The problem this site poses is one of contrasts. A patch of greasy and aromatic side chains on the target's strands asks to be covered, while the rim around it carries charges of both signs and many polar groups. A binder must bury the first without leaving the second unanswered.

The target is a DUF4258 domain-containing protein from a Bacteroidota bacterium. Every structure and every verdict below is computed, a judgement of how good the interface looks, and no experiment stands behind any of it.

Target sequence: MDFVYSKHALIQIELRNLPVSAVEDVLRNPDRIINDVADVLVYQKVVIEAGKSYLYRVFVNASKTPGMVITAYRTSKTDKYENKI

Starting binder, 85 residues: EEEEEEEEFAFLLNFDPDEVSLVDLIGIRAVVLSNADEKGRPISPKVWTKLNKIFSAFLKKNPDDPKLVKLAKDMREEVEEAVAQ

The two are predicted to dock like this:
């Protein structure tokens, strides 16, 4: 289970103050993995931080070996992305 | 304020539309969706104009690929809907 991070992903993770350990936990133990567009997968996990629920969404370009994290963010709108597949 | 918008949208505002790839569109979409979900800030005309230039450049670069055209148009519509919220 190996991933690499693009420069953009590292910048965005830092700007959004996402703990790298949390992003790595999502990649290791996702609640769901959703096909987004093309060969991009979204690893999702609900994470409780300071008593509040967040859905982490980590975007991975799976056409790469190892898969490349292209961006990540978290959202308090957990239901918005609990959609029909 | 405008300074917060420029910081949060700096990636998008400084992006060279001539260099856009599908992965770049996915990253740009994530910036817009993250803002809509967590900040709720209106998108200024400056940011909106840049978004349109980027999507238009992608479509010009890939005019004969109906799958890429559909993906780009679908992502643009998604971004437009998020901005309208």
């Amino acid at each position: 289970m190996d991933f690499v991070y693009s420069k953009h992903a590292l910048i965005q993770i830092e700007l959004r103050n996402l703990p790298v350990s949390a992003v790595e936990d999502v990649l290791r133990n996702p609640d769901r993995i959703i096909n987004d567009v093309a060969d991009v997968l979204v690893y999702q996990k609900v994470v409780i931080e300071a008593g509040k629920s967040y859905l982490y969404r980590v975007f991975v370009n799976a056409s790469k070996t190892p898969g490349m994290v292209i961006t990540a963010y978290r959202t308090s709108k957990t239901d918005k992305y609990e959609n029909k597949i | 304020e405008e300074e917060e918008e420029e910081e949060e949208f700096a990636f998008l505002l400084n992006f060279d539309p001539d260099e856009v790839s599908l992965v770049d569109l996915i990253g740009i979409r994530a910036v817009v969706l993250s803002n809509a979900d967590e900040k709720g800030r209106p998108i200024s005309p400056k940011v909106w104009t840049k978004l349109n230039k980027i999507f238009s450049a992608f479509l010009k670069k890939n005019p004969d690929d109906p799958k890429l055209v559909k993906l780009a148009k679908d992502m643009r519509e998604e971004v437009e809907e998020a901005v309208a919220q």

On the target, V37, V40, F59, I70 and Y73 form the greasy strip on the strands. Helix residues H8, Q12 and R16 line one side, D36 adds a negative charge, and K77, K80 and Y81 lie towards the end of the chain. The starting binder meets them mostly with its second helix. There I26 covers V37, V40, F59 and I70, V23 covers I70, and A30 rests on T71 and Y73. Binder R29 forms a salt bridge with target D36, and binder D37 does the same with K80. This design is the first reference.

## Round 1: positions 11, 22, 30 and 37

The mutations are F to R at position 11, L to F at position 22, A to L at position 30 and D to S at position 37. In the reference, F11 on the first helix lies against H8, L22 grazes A38, and A30 covers T71 and Y73. D37 hydrogen-bonds to T75 and Y81 as well as pairing with K80.

The variant is far less likely to bind, by the model, and the reference stays. No trustworthy placement emerges, so there are no new contacts to read. Serine has no charge to offer K80, which probably contributes, though four changes came together.

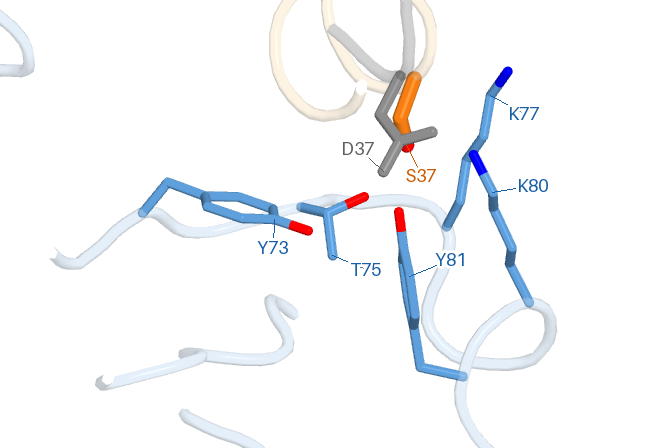
D to S at position 37, laid onto the reference's pose, near target Y73, T75, K77, K80 and Y81; the old side chain is gray, the new one orange and the target's residues blue. These views use one predicted model apiece and draw its polar contacts as dashes; the description keeps to bonds found in a majority of the models.

## Round 2: positions 22, 29, 34 and 37

Four mutations on the second helix follow: L to F at position 22, R to E at position 29, S to D at position 34 and D to E at position 37. R29 holds target D36 by charge, S34 sits against R16 and Y73, and L22 and D37 have the roles already described.

The result is a large predicted loss, and the reference is kept. Again the model cannot settle on a pose. The likeliest culprit is E29, which would set a negative charge against D36, but the other three changes cannot be cleared.

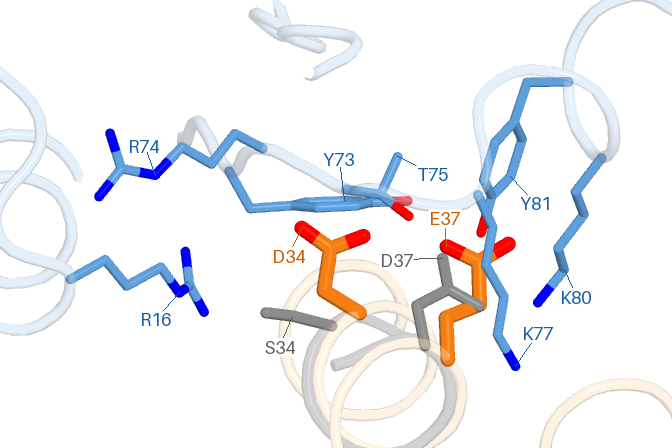
D to E at position 37 and S to D at position 34, laid onto the reference's pose, with target R16, Y73, R74, T75, K77, K80 and Y81.

## Round 3: positions 29, 33 and 38

Here R becomes P at position 29, L becomes F at position 33 and E becomes Q at position 38. L33, late in the second helix, only brushes Y73, K80 and Y81. E38, in the loop just after it, hydrogen-bonds to T75 and S76, including the backbone of S76.

Computed binding goes down sharply, so the reference does not change. The binder's position is left unresolved. Proline cannot replace arginine's charge opposite D36, a plausible part of the loss.

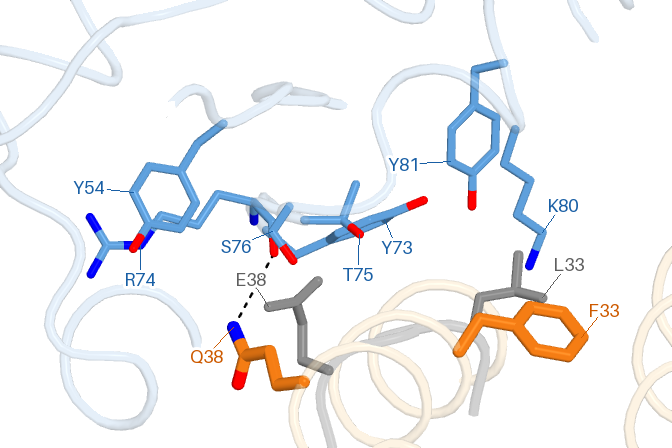
E to Q at position 38 and L to F at position 33, near target Y54, Y73, R74, T75, S76, K80 and Y81.

## Round 4: positions 23, 26 and 27

The mutations are V to G at position 23, I to W at position 26 and G to N at position 27. V23 and I26 supply most of the cover over the greasy strip, and G27 beside them lightly meets H8 and T71.

Predicted affinity is much lower, and the reference stands. The model offers no dependable interface for the variant. Size may be the trouble: glycine has no side chain to cover I70, and tryptophan is far bulkier than the isoleucine it replaces.

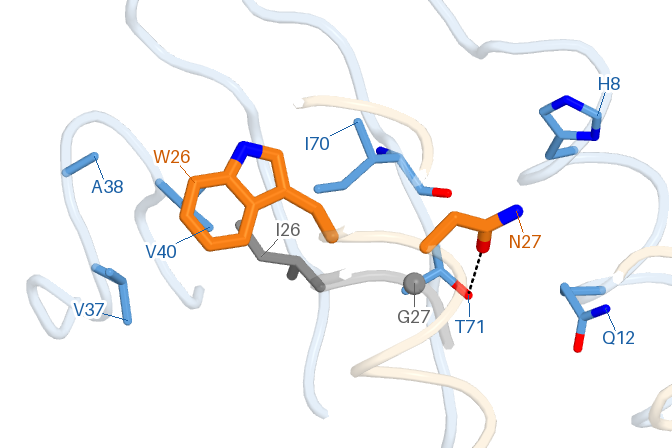
I to W at position 26 and G to N at position 27, near target H8, Q12, V37, A38, V40, I70 and T71.

## Round 5: positions 11, 27, 34 and 38

This round combines F to E at position 11, G to S at position 27, S to T at position 34 and E to R at position 38. The old residues touch, in turn, H8; H8 and T71 faintly; R16 and Y73; and T75 and S76.

The modelled interaction gets much weaker, and the reference is retained. This time a pose can be read, but the binder has shifted. E11 finds a salt bridge with K7, and T34 hydrogen-bonds to R16 and reaches F59, T71 and Y73. Meanwhile V23 leaves I70, I26 leaves V37 and F59, and R38 ends up near R16. Two like charges brought together, and greasy cover given up, plausibly outweigh the new contacts.

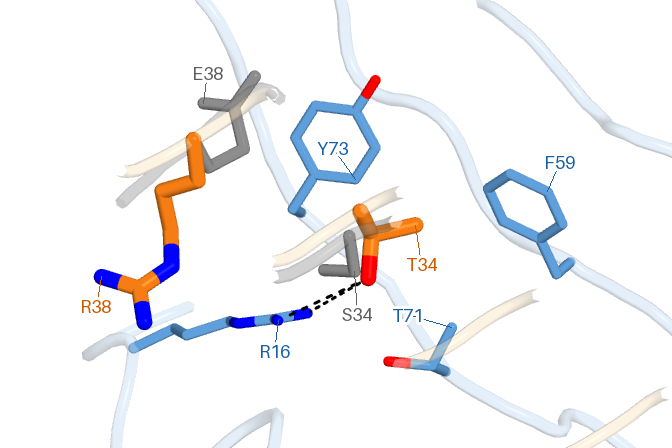
E to R at position 38 and S to T at position 34, with the old binder laid onto the new pose, near target R16, F59, T71 and Y73.

## Round 6: positions 8, 27, 31 and 34

The set is E to R at position 8, G to A at position 27, V to D at position 31 and S to A at position 34. E8 has no steady contact. V31, in the middle of the second helix, merely brushes Q12 and R16, while G27 and S34 keep the contacts described above.

The variant is more likely to bind, by the model, and it becomes the new reference. D31 now pairs with R16, hydrogen-bonds to H8 and T71, and lies against Q12. A34 keeps Y73 but not R16, and A30 trades Y73 for F59. I26 loses F59, and E38 its hydrogen bond to T75. A negative charge facing R16 is the natural explanation, although the four mutations were not separated.

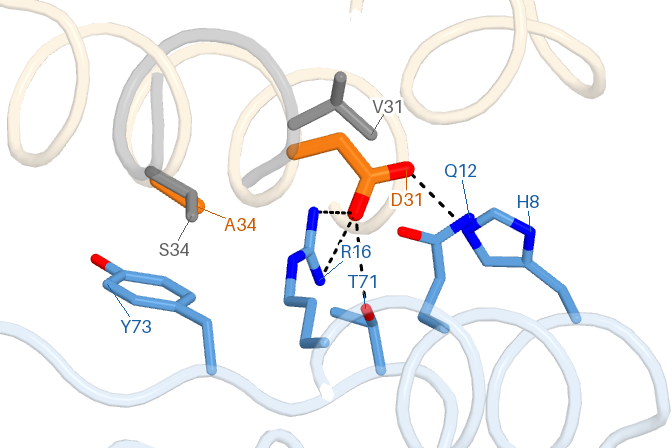
V to D at position 31 and S to A at position 34, near target H8, Q12, R16, T71 and Y73.

## Round 7: positions 33, 38 and 71

All three mutations install glutamine: L to Q at position 33, E to Q at position 38 and L to Q at position 71. In the new reference L33 skims Y73 and E38 skims R74, while L71, on the fourth helix, covers V37.

There is a further predicted gain, and this variant takes over as the reference. Q33 lightly meets R57, Y73, K80 and Y81, Q38 has no steady partner, and Q71 still covers V37. A polar side chain may suit the mixed surroundings of position 33 better than leucine, but the contacts change too little to settle it.

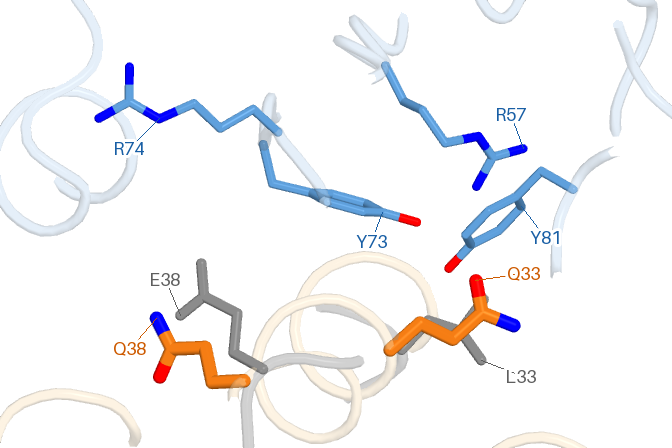
L to Q at position 33 and E to Q at position 38, near target R57, Y73, R74 and Y81.

## Round 8: positions 27, 31, 34 and 71

Now A becomes D at position 27, D becomes V at position 31, A becomes G at position 34 and Q becomes L at position 71. A27 lies on I70, D31 holds R16, H8, T71 and Q12, A34 covers Y73, and Q71 covers V37.

Predicted affinity is far lower, and the reference holds. D27 gains a hydrogen bond to T71, but G34 and L71 touch the target only weakly. V31 keeps Q12 and bonds to R16 through its backbone alone. Valine carries no charge to pair with R16, which fits the drop without proving its cause.

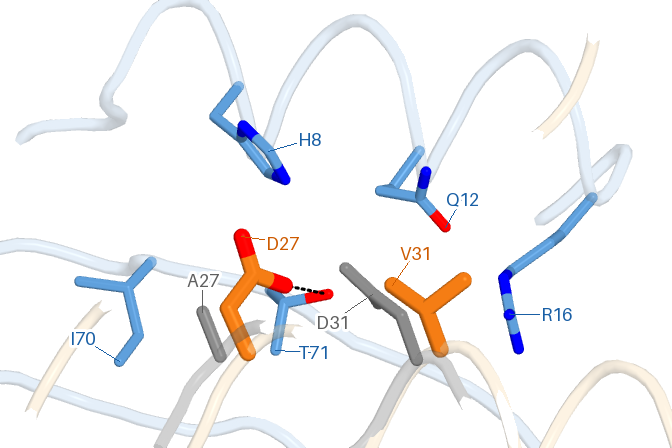
D to V at position 31 and A to D at position 27, near target H8, Q12, R16, I70 and T71.

## Round 9: positions 11, 26, 31 and 34

The mutations are F to M at position 11, I to E at position 26, D to G at position 31 and A to G at position 34. I26 now covers V37, V40 and I70; the other three hold H8, the R16 cluster and Y73.

Computed binding falls heavily, leaving the reference in place. The variant has no reliable pose. Glutamate would put a charge against a greasy surface, and glycine would remove the one facing R16; either could hurt.

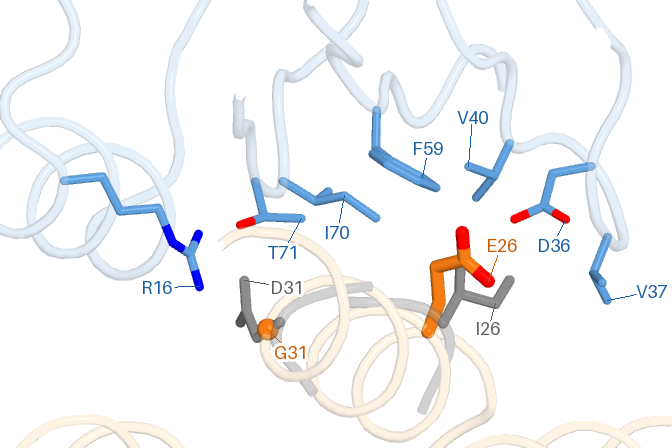
I to E at position 26 and D to G at position 31, laid onto the reference's pose, near target R16, D36, V37, V40, F59, I70 and T71.

## Round 10: positions 10, 12 and 75

These are conservative swaps: A to S at position 10, L to V at position 12 and M to L at position 75. The first two residues, on the first helix, have no steady contact, and M75 on the fourth helix grazes V37.

Predicted affinity is essentially unchanged, so the reference is not replaced. L75 grazes V37 just as methionine did, and the other two still touch nothing, consistent with a flat result.

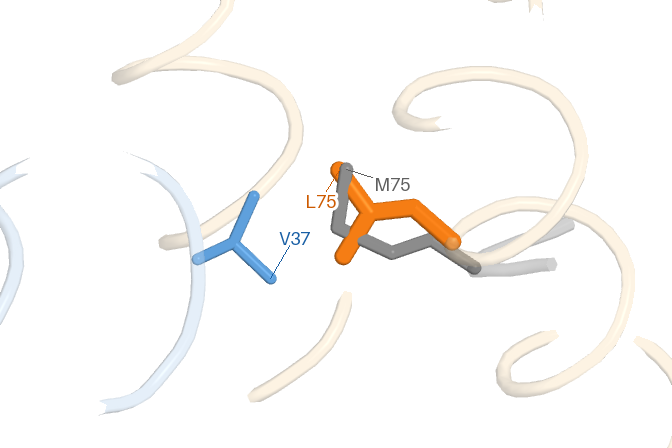
M to L at position 75, near target V37.

## Round 11: positions 11, 22 and 23

F becomes Y at position 11, L becomes F at position 22 and V becomes L at position 23. F11 lies on H8, L22 skims V37 and A38, and V23 covers N61 and I70.

The model predicts a loss, and the reference remains. Y11 keeps H8 and F22 settles more firmly on V37 and A38, yet L23 loses I70 and I26 loses V37. The larger side chains may be displacing their neighbors.

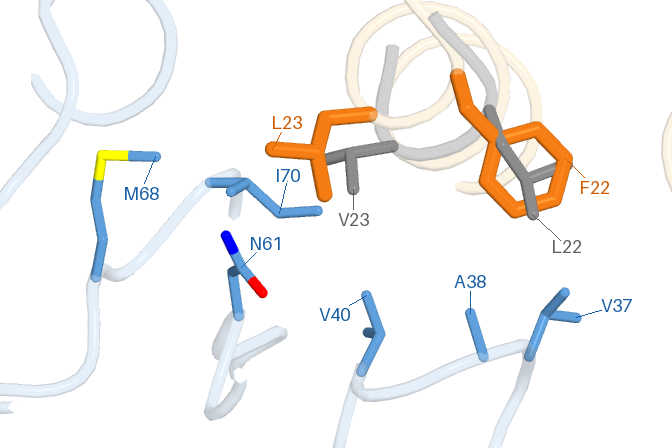
V to L at position 23 and L to F at position 22, near target V37, A38, V40, N61, M68 and I70.

## Round 12: positions 7, 11, 31 and 71

The mutations are E to A at position 7, F to V at position 11, D to L at position 31 and Q to L at position 71. E7 touches nothing steadily; the others hold H8, the R16 cluster and V37.

By the model, binding becomes much less likely, and the reference is unchanged. L31 keeps only Q12, V11 loses H8, and L71 stays on V37. Q33 gains a hydrogen bond to R57. Leucine cannot answer R16's charge, a probable factor alongside the lost contact at H8.

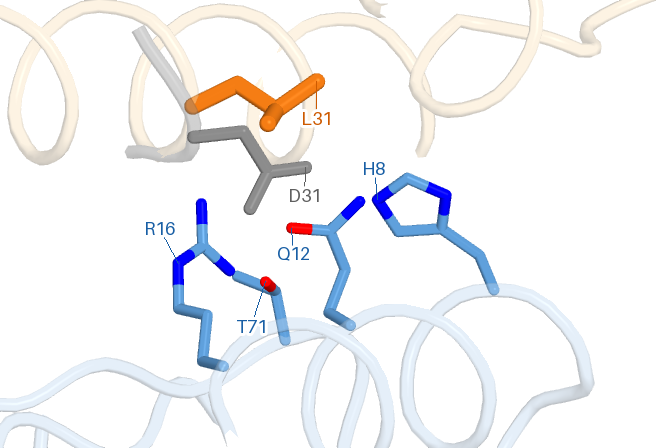
D to L at position 31, near target H8, Q12, R16 and T71.

## Round 13: positions 11, 63 and 77

This round brings F to L at position 11, P to A at position 63 and E to K at position 77. Only F11, on H8, has a steady contact.

Computed binding barely moves, and the reference stays. L11 still covers H8, while the backbones of E7 and R8 gain hydrogen bonds to Q12. Leucine is greasy too, which may be why the swap is tolerated here.

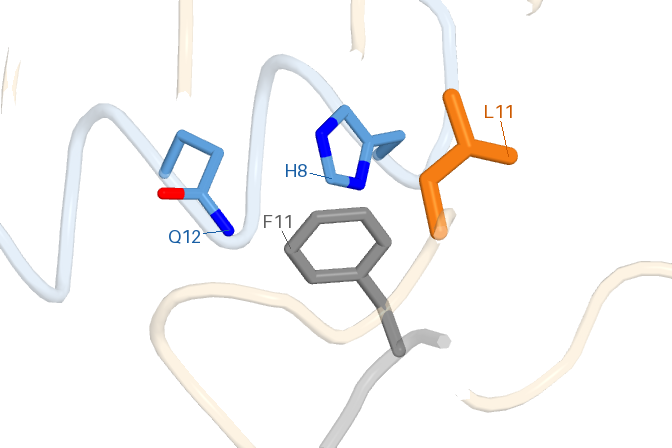
F to L at position 11, near target H8 and Q12.

## Round 14: positions 6, 41 and 78

The mutations are E to R at position 6, R to P at position 41 and E to Q at position 78. None of the old residues has a steady contact with the target.

The modelled interaction gets weaker, and the reference is kept. Q78 grazes I85, binder D37 adds a salt bridge with K77, and D31 loses Q12. These contacts do not account for the loss.

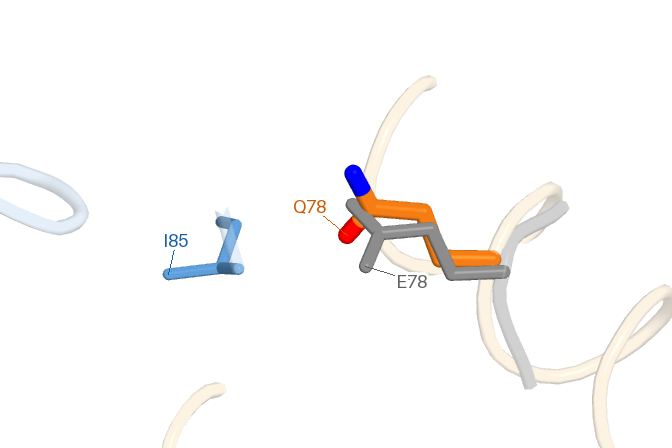
E to Q at position 78, near target I85.

## Round 15: positions 11, 26 and 71

Here F becomes L at position 11, I becomes V at position 26 and Q becomes E at position 71. The old residues cover H8, the trio V37, V40 and I70, and V37 respectively.

A predicted loss follows, and the reference stands. L11 no longer reaches H8. V26 exchanges I70 for F59, and E71 remains on V37, while L22 gains A38 and V23 gains V40. Valine is smaller than isoleucine, so thinner cover is one possible reason.

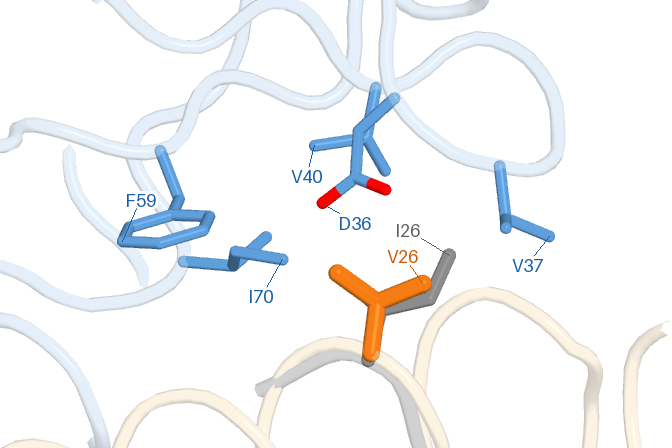
I to V at position 26, near target D36, V37, V40, F59 and I70.

## Round 16: positions 7, 27 and 34

The mutations are E to K at position 7, A to F at position 27 and A to V at position 34. E7 is free of the target, A27 lies on I70 and A34 on Y73.

Predicted affinity drops a long way, and the reference survives. F27 covers H8, I70 and T71, and V34 covers R16 and Y73, but D31 loses H8 and Q12. Added bulk may disturb the polar cluster around D31, so more greasy contact is no guarantee.

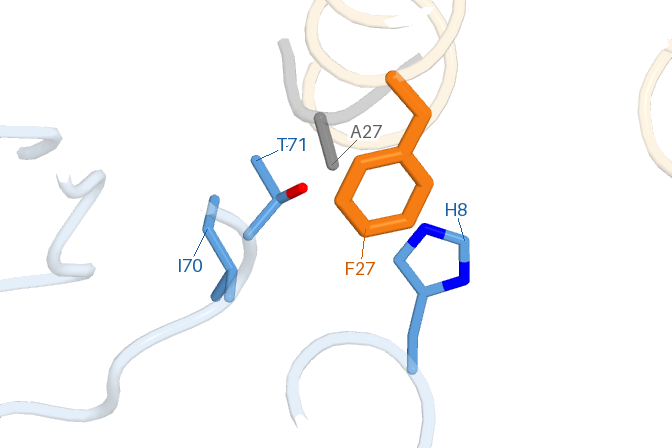
A to F at position 27, near target H8, I70 and T71.

## The best design

The overall best is the variant from round 7, a large predicted gain over the starting binder. It carries R8, A27, D31, Q33, A34, Q38 and Q71.

Best design: EEEEEEERFAFLLNFDPDEVSLVDLIAIRADVQANADQKGRPISPKVWTKLNKIFSAFLKKNPDDPKLVKQAKDMREEVEEAVAQ

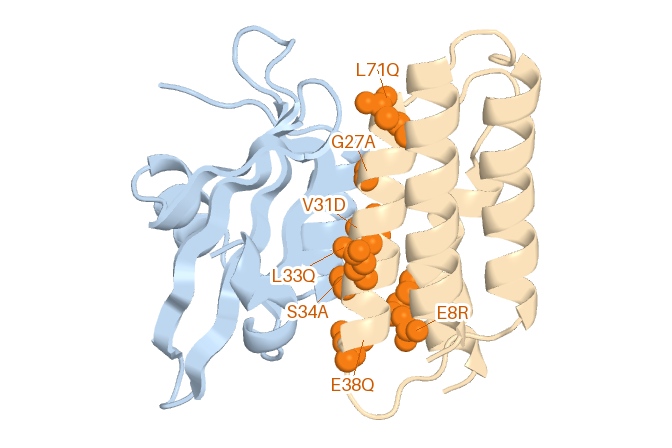
The whole final complex, with the target pale blue, the binder pale orange and the side chains that differ from the start shown as orange spheres.

## What this target wants from a binder

The predictions favor a second helix that is greasy in its first half and carries well-placed charges. Position 26 suits isoleucine over V37, V40 and I70: tryptophan, glutamate and valine all came with losses, the mildest with valine. Valine at 23 is likewise favored over glycine or leucine. Positions 27, 30 and 34 seem to want alanine; larger or polar replacements, and glycine at 34, appeared only in losing sets.

Charge should be matched. Arginine at 29 faces target D36, and aspartate at 37 faces K80; even glutamate at 37 came with a large loss. Aspartate at 31 answers R16, and the three sets that removed it all fell far.

Position 11 is best kept greasy, with phenylalanine the safest choice: leucine held level once and accompanied a loss once, while charged residues fared badly. Glutamine is favored at 33 and 71. At 38 it is less certain, having appeared in both a losing and a winning set.

Avoid charge on the greasy strip, bulk near D31, and like charges facing each other. Most of these mutations were tested in groups, so each lesson is a lean rather than a proof, and round 14 warns that residues away from the interface can matter too.